# Mutating an antibody Fv against the cold-shock protein CspA

The target was the archaeal cold-shock DNA-binding domain-containing protein CspA.

Target sequence: MPQGTVKWFNRVKGFGFIEKEDGNDVFVHKSDVSGTIDEGDEVEYELGESPDGRACATNVSKVE

Starting Fv, numbered sequentially along each chain: VH: QVQLVQSGAEVKKPGASVKVSCKAFGYTLTGDEMHWVRQAPGQGLEWVGWIDTGDGNTNYAQKFQGRVTMTRDTSISTAYMELSRLRSDDTAVYYCARENIYWQKSDIWGQGTMVTVSS VL: DIQMTQSPSSVSASVGDRVTIACRASESVRNLLNWYQQRPGKAPQLLIYAASTLQSGVPSRFSGSGSGTDFTLTINSLQPEDFATYYCQQGIGSEDTFGGGTKLEIK

A model of the two together, with the target as the first chain:
Amino acid sequence: MPQGTVKWFNRVKGFGFIEKEDGNDVFVHKSDVSGTIDEGDEVEYELGESPDGRACATNVSKVE
Amino acid sequence: QVQLVQSGAEVKKPGASVKVSCKAFGYTLTGDEMHWVRQAPGQGLEWVGWIDTGDGNTNYAQKFQGRVTMTRDTSISTAYMELSRLRSDDTAVYYCARENIYWQKSDIWGQGTMVTVSS
Amino acid sequence: DIQMTQSPSSVSASVGDRVTIACRASESVRNLLNWYQQRPGKAPQLLIYAASTLQSGVPSRFSGSGSGTDFTLTINSLQPEDFATYYCQQGIGSEDTFGGGTKLEIK
């Protein structure tokens, strides 16, 4: 699975961005996250789409 | 086809409570945020808070902490906002709005519910 | 919380005019800035999201620009139905906040 770094995450609203290895960001929402994540965490993820067609990270989990 | 329909106008005395309903048609009330926004006569829009319709978690504007409660009943696709200890400056139209969690945009609004607080 | 300042608070214009409305945030909202139109007696309607993306069904005479703290809504060639109040709104903070509104009136 690709790995990236959580660039920013709003814990109250439950969304943020993961910086991919290529330097580009991808959106993430808490509903696609196992456990909790925060700014600076290393994560693994899959690329997917939201129901309304936004590119987003799915199956996101913190790398330990 | 996706639509939010709110309960009818309310007239209340100071100190009372009001509970406004917001029923969703054309989709299941799960996973998106339901926001509540009010507008006093002649004034701008004021955010009251939101409820995560999937897990029931809430976030209220600091101004309303301790006076507002937001709930939902997914079995009837309905969200609720209850405001207690009403004052005359709570007189406003109260809107529910669905916020799309992937774009952070409120794309569907209810028609509004006028709440009048007077003695 | 993030404060949103709109200017001007009102503007008079004629059909066919070009109007710009500014919105400034007290801290960066990245591109998570929305614009709403509210006609008298109606609920607000989404015009633009993500600073510059038109909502489906919105005429191309509306455009949005900006990022960070400074944003602009532009209406080219005003139509009679465009006379309404316009609000910006940020979606990045823990509390959503709206600008104070800009009332667009017919001259």

All structures were computed models, and all binding outcomes were predicted from them rather than measured.

## 1. VH I101M

VH I101M matched the starting design in silico, leaving it the incumbent. Methionine lay against target H29 as isoleucine had, suggesting that either hydrophobic side chain suited this CDR-H3 position. Nearby, target K13 traded its hydrogen bond with VH Q104 for one with the VL G91 backbone.

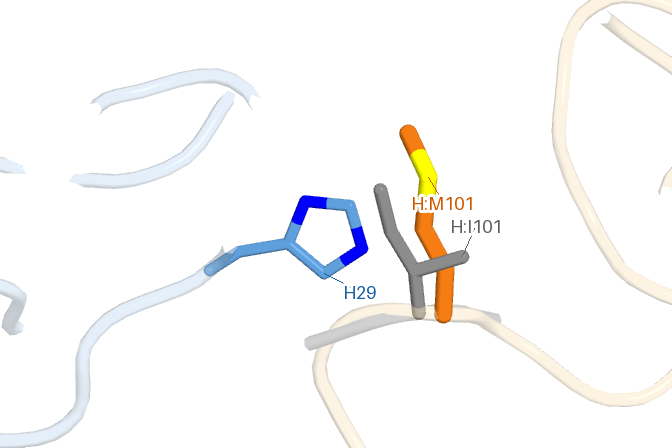
VH I101M is shown beside target H29, with the old side chain gray, the new one orange and the target residue blue. Here and below, any dashes link polar atoms that lie close in one sampled model; the description keeps to bonds found in a majority of the models.

## 2. VL G93H and S94P

The CDR-L3 mutations VL G93H and S94P made no appreciable difference in silico and were dropped. Histidine, like glycine, only grazed target N10 and K13, while proline took over serine's packing against target V12. Neither found a new partner.

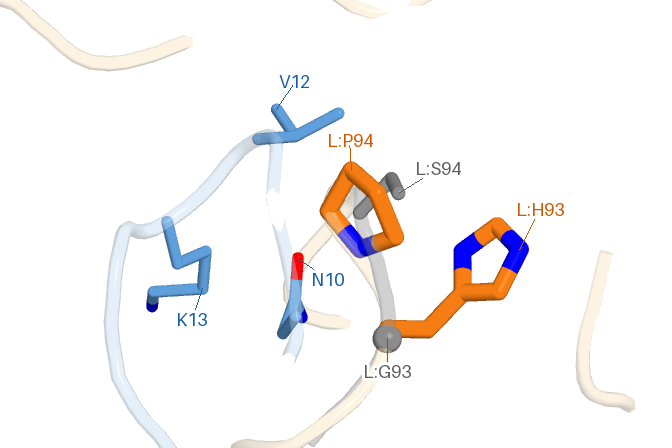
VL G93H and S94P are shown with target N10, V12 and K13.

## 3. VH Q104G

With VH Q104G, the Fv underperformed in silico. This CDR-H3 glutamine had hydrogen-bonded to target K13 and rested on target F15, whereas glycine held no stable contact. VH W50 also lost its packing on target V12. Since mutant 1 had tolerated losing the hydrogen bond, the cost probably came from poorer packing or altered loop shape.

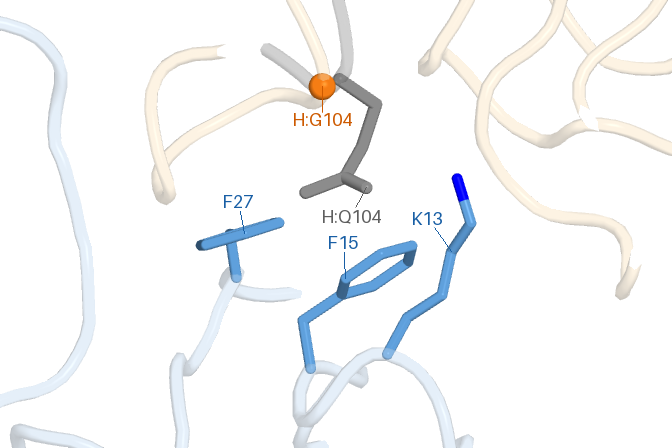
VH Q104G is shown with target K13, F15 and F27.

## 4. VH W103K and VL G93E

Pairing VH W103K with VL G93E gave a mutant that underperformed in silico. Its position on the target could not be modeled reliably. The CDR-H3 tryptophan had hydrogen-bonded to target D52 and lain against target R54. An aromatic ring suits an arginine neighbor, which lysine might repel, but the glutamate could also have contributed.

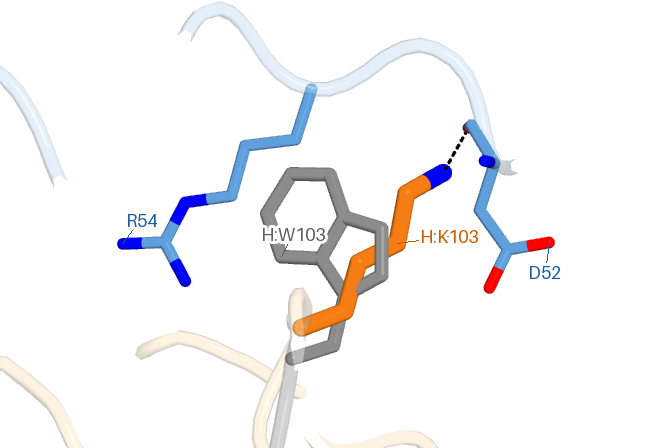
VH W103K is shown near target D52 and R54.

## 5. VH N100S and Q104P

The double mutant VH N100S and Q104P underperformed in silico, and its binding arrangement was uncertain. In the incumbent, the asparagine hydrogen-bonded to target D52, and the glutamine met target K13 and F15. Proline lacks a polar side chain and restricts the backbone, so it may have distorted CDR-H3, although its effect was not isolated.

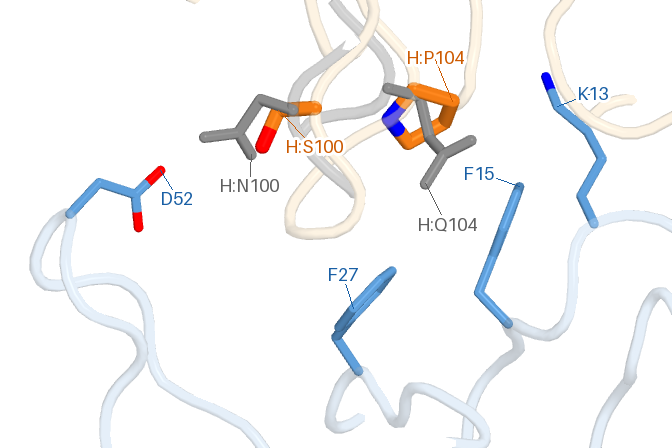
VH N100S and Q104P are shown with target K13, F15, F27 and D52.

## 6. VL L32F

VL L32F outperformed the starting design in silico and became the incumbent. Leucine at this CDR-L1 position had packed only against target F15, while phenylalanine also reached target W8 and F17. These aromatic residues sit on the target's strands, and a broad, flat ring probably covered them better than a branched aliphatic chain. The gain came despite VL S94 loosening from target V12.

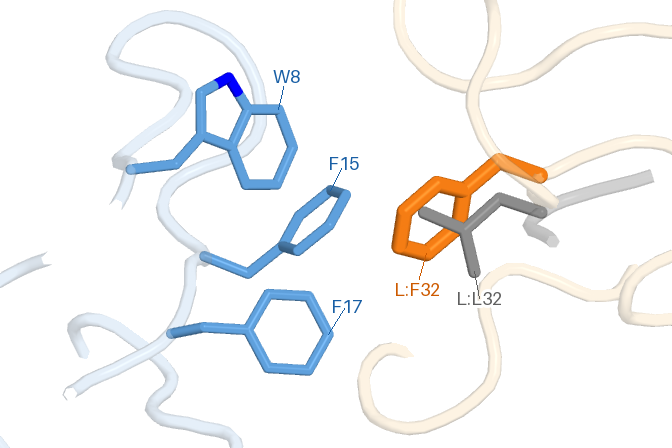
VL L32F is shown with target W8, F15 and F17.

## 7. VH D52K and I101N

Together, VH D52K and I101N underperformed the incumbent by a wide margin in silico. No dependable complex emerged. VH D52, in CDR-H2, had formed a salt bridge with target K30, and VH I101 had packed against target H29. Reversing the charge, making the packing residue polar, or both could explain the loss.

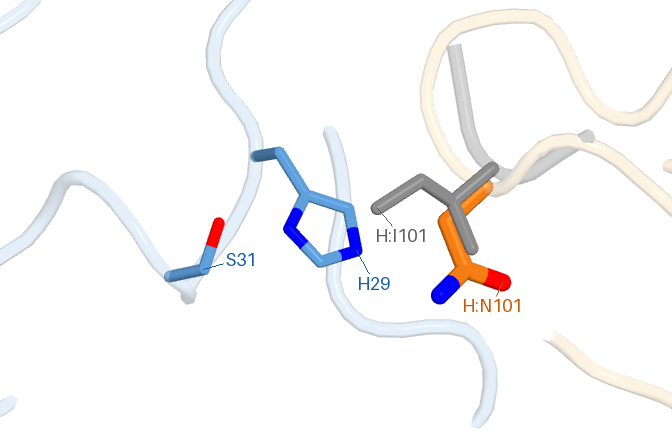
VH I101N is shown near target H29 and S31.

## 8. VH Q104P and VL F32I

The mutant carrying VH Q104P and VL F32I heavily underperformed in silico. Proline packed against target F15 and F27 but could not hydrogen-bond to target K13. Isoleucine kept target F15 and F17 but lost W8. Elsewhere, the salt bridge from VH E33 to target K13 disappeared, as did the packing of VH Y102 on target F27. New packing by VH W103 on target F17 and F27 apparently did not compensate.

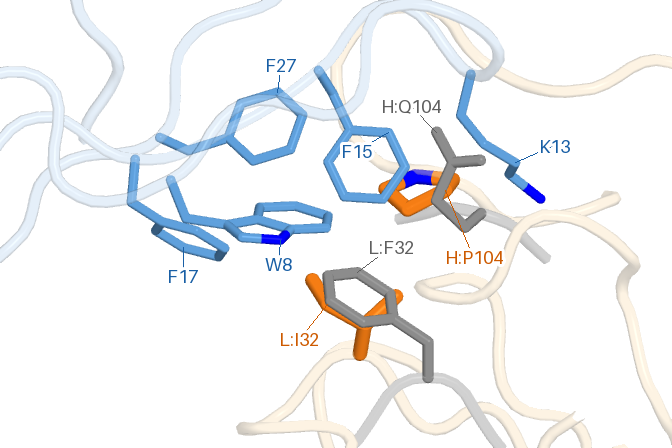
VH Q104P and VL F32I are shown with target W8, K13, F15, F17 and F27.

## 9. VH N100D

In silico, VH N100D tied with the incumbent, which was retained. A hydrogen bond from CDR-H3 to target D52 gave way to a close approach of negative charges. That would normally be unfavorable, and the contacts did not explain why it was tolerated.

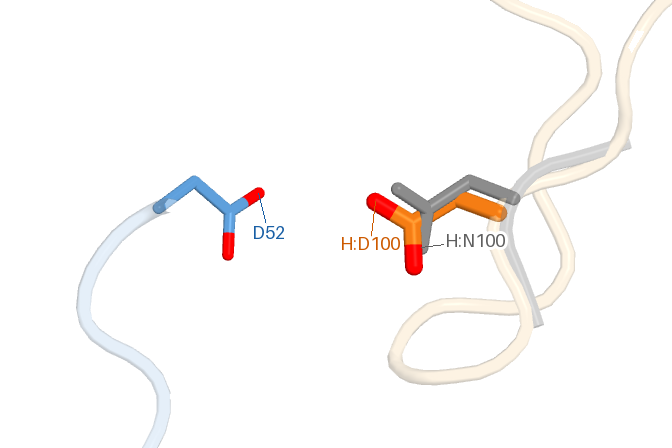
VH N100D is shown beside target D52.

## 10. VH N100D and VL G91S

Combined with VL G91S, VH N100D outperformed the incumbent in silico, and both mutations were carried forward. The aspartate again sat near target D52. In CDR-L3, glycine had only brushed target K13 and F15, whereas serine made a backbone hydrogen bond to K13. Because VH N100D alone had been neutral, serine probably supplied the gain, alone or jointly, perhaps by steadying the backbone.

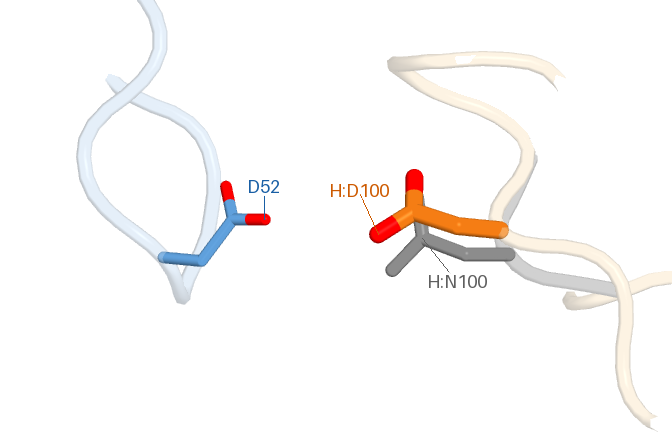
VH N100D is shown with target D52.

## 11. VH Y102I and VL F32W

Introducing VH Y102I and VL F32W made the Fv underperform sharply in silico. Isoleucine kept the CDR-H3 tyrosine's packing on target F27 and S50 and its backbone hydrogen bond to target R54, but leaned on R54 instead of P51. Tryptophan met the same target aromatics as phenylalanine. Such modest contact changes neither explained the large loss nor showed which mutation caused it.

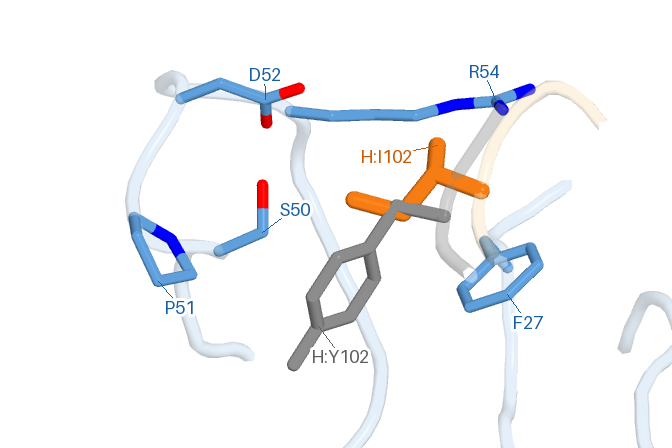
VH Y102I is shown with target F27, S50, P51, D52 and R54.

## 12. VH D100E and Q104D

VH D100E with VH Q104D greatly underperformed in silico, yielding no trustworthy model of the complex. Glutamate preserved the charge that had lain near target D52. Aspartate, shorter than glutamine and charged, may have failed to reach target K13 or sat poorly against the nonpolar target F15.

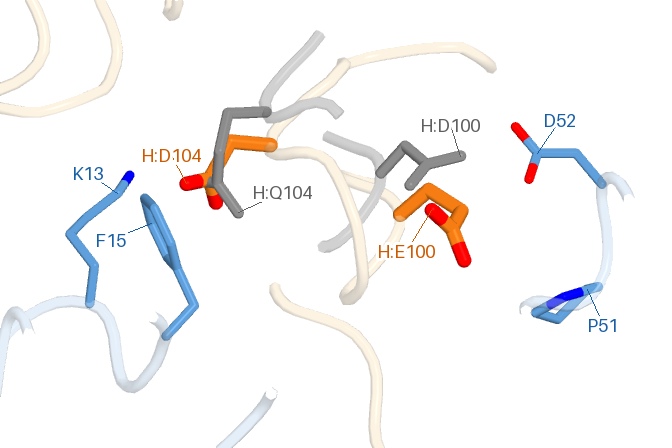
VH D100E and Q104D are shown with target K13, F15, P51 and D52.

## 13. VH W50E

The single mutant VH W50E underperformed in silico. The CDR-H2 tryptophan had packed against target V12 and K13, and glutamate instead formed a salt bridge with K13. Meanwhile, VH E33 and Q104 lost their bonds to that lysine, and VL F32 left target W8. Another acid probably just competed for a well-paired lysine while sacrificing a broad packing surface.

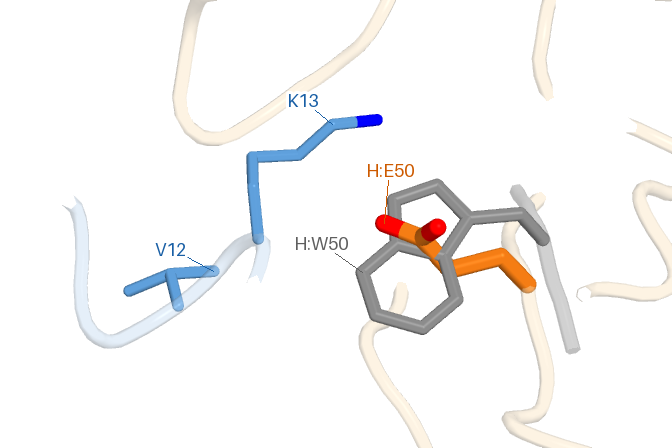
VH W50E is shown beside target V12 and K13.

## 14. VL N31D and S94D

With VL N31D and S94D, the Fv outperformed the incumbent in silico and replaced it. VL position 31 had no lasting target contact before or after, while VL D94 packed against target V12, which serine had only skimmed. VH N59 also packed on V12. VL R30 gained packing on target F17 and a salt bridge with target D25, although both it and VL F32 left target W8. The benefit may have come from this wider resettling, and neither mutation could be credited alone.

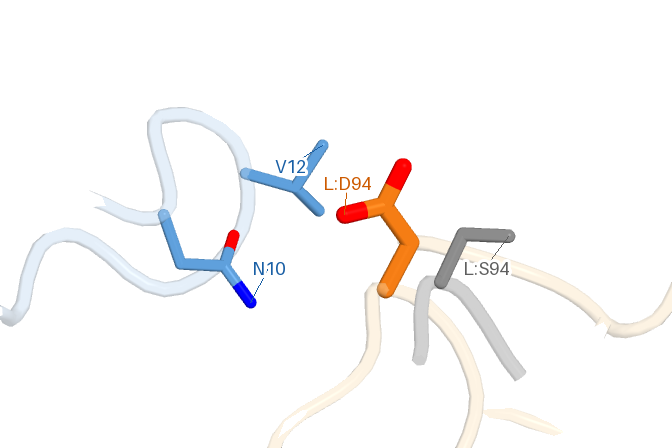
VL S94D is shown near target N10 and V12.

## 15. VH W103L and VL S91Y

The combination of VH W103L and VL S91Y severely underperformed in silico, and its placement on the target was unreliable. Leucine could offer neither tryptophan's hydrogen bond to target D52 nor its aromatic face to target R54. Tyrosine may also have crowded the site where serine bonded to target K13.

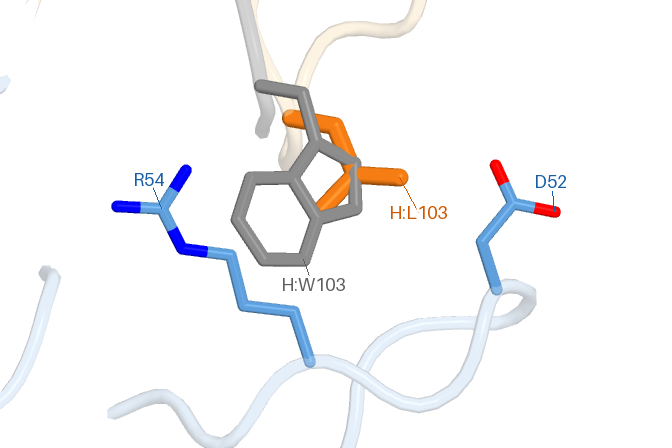
VH W103L is shown with target D52 and R54.

## 16. VH Y102H and K105Y

VH Y102H with VH K105Y performed on a par with the incumbent in silico and was not kept. Histidine preserved the packing on target F27 and S50 and the backbone bond to target R54, while its other packing moved from P51 to R54. VH position 105 went from scarcely meeting target D52 to no persistent contact. Isoleucine had made similar contacts in mutant 11, so a ring may matter at VH position 102, but the accompanying mutations clouded that comparison.

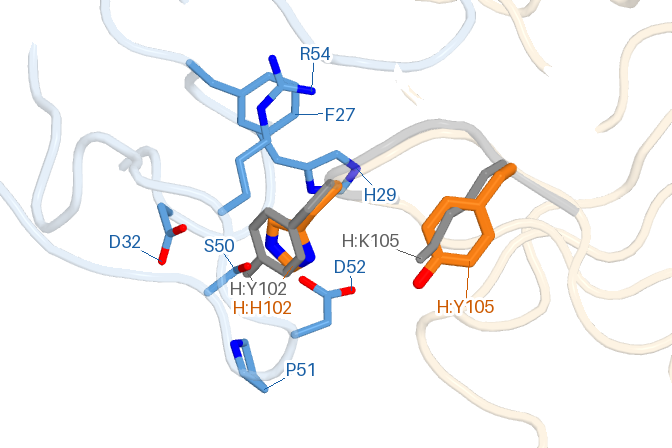
VH Y102H and K105Y are shown with target F27, H29, D32, S50, P51, D52 and R54.

## 17. VH D100E

On its own, VH D100E outperformed the incumbent in silico and was adopted. Glutamate still lay near the like-charged target D52, so its own contact did not explain the gain. However, VH W103 now packed on target D52, VL F32 on target F27 and VL I92 on target F15, while VL R30 lost its salt bridge with target D25. The longer side chain may have let the interface settle more closely. The result also pointed to VH Q104D as the likelier problem in mutant 12.

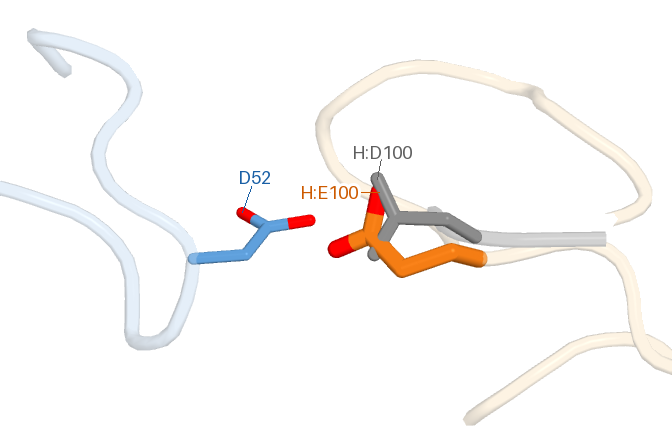
VH D100E is shown beside target D52.

## The final design and what CspA wants

Mutant 17 was the best design and far outperformed the start in silico. Its net mutations were VH N100E and VL N31D, L32F, G91S and S94D.

Final Fv: VH: QVQLVQSGAEVKKPGASVKVSCKAFGYTLTGDEMHWVRQAPGQGLEWVGWIDTGDGNTNYAQKFQGRVTMTRDTSISTAYMELSRLRSDDTAVYYCAREEIYWQKSDIWGQGTMVTVSS VL: DIQMTQSPSSVSASVGDRVTIACRASESVRDFLNWYQQRPGKAPQLLIYAASTLQSGVPSRFSGSGSGTDFTLTINSLQPEDFATYYCQQSIGDEDTFGGGTKLEIK

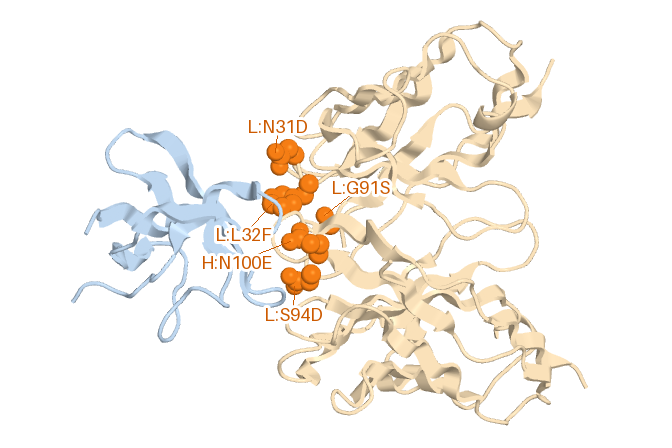
The final complex is shown with the target pale blue, the binder pale orange and side chains that differ from the start as orange spheres.

The predictions favored a binder that covered the target's aromatic strands and surrounded target K13. Phenylalanine at VL position 32 covered target F15, F17 and F27, while the hydrophobic VL I92 met target W8 and F15. Target K13 was held by the acids VH E33, VH E99 and VL D96, by hydrogen bonds from VH Q104 and the backbone of the small VL S91, and by the ring of VH W50. That ring also joined VH N59 and VL D94 against target V12.

Elsewhere, the favored design had acids at VH positions 52 and 55 facing target K30, a hydrophobic residue at VH 101 against target H29, and rings at VH 102 and 103 along target S50 to R54. Glutamate was preferred to aspartate at VH 100, and the nearby target D52 did not rule out either acid.

The predictions argued against replacing VH Q104 or trading VH W50 for another acid. With less certainty, because the mutations came in pairs, they also disfavored removing the rings at VH 102, VH 103 or VL 32, placing tryptophan at VL 32 or tyrosine at VL 91, reversing the charge of VH D52, and making VH I101 polar.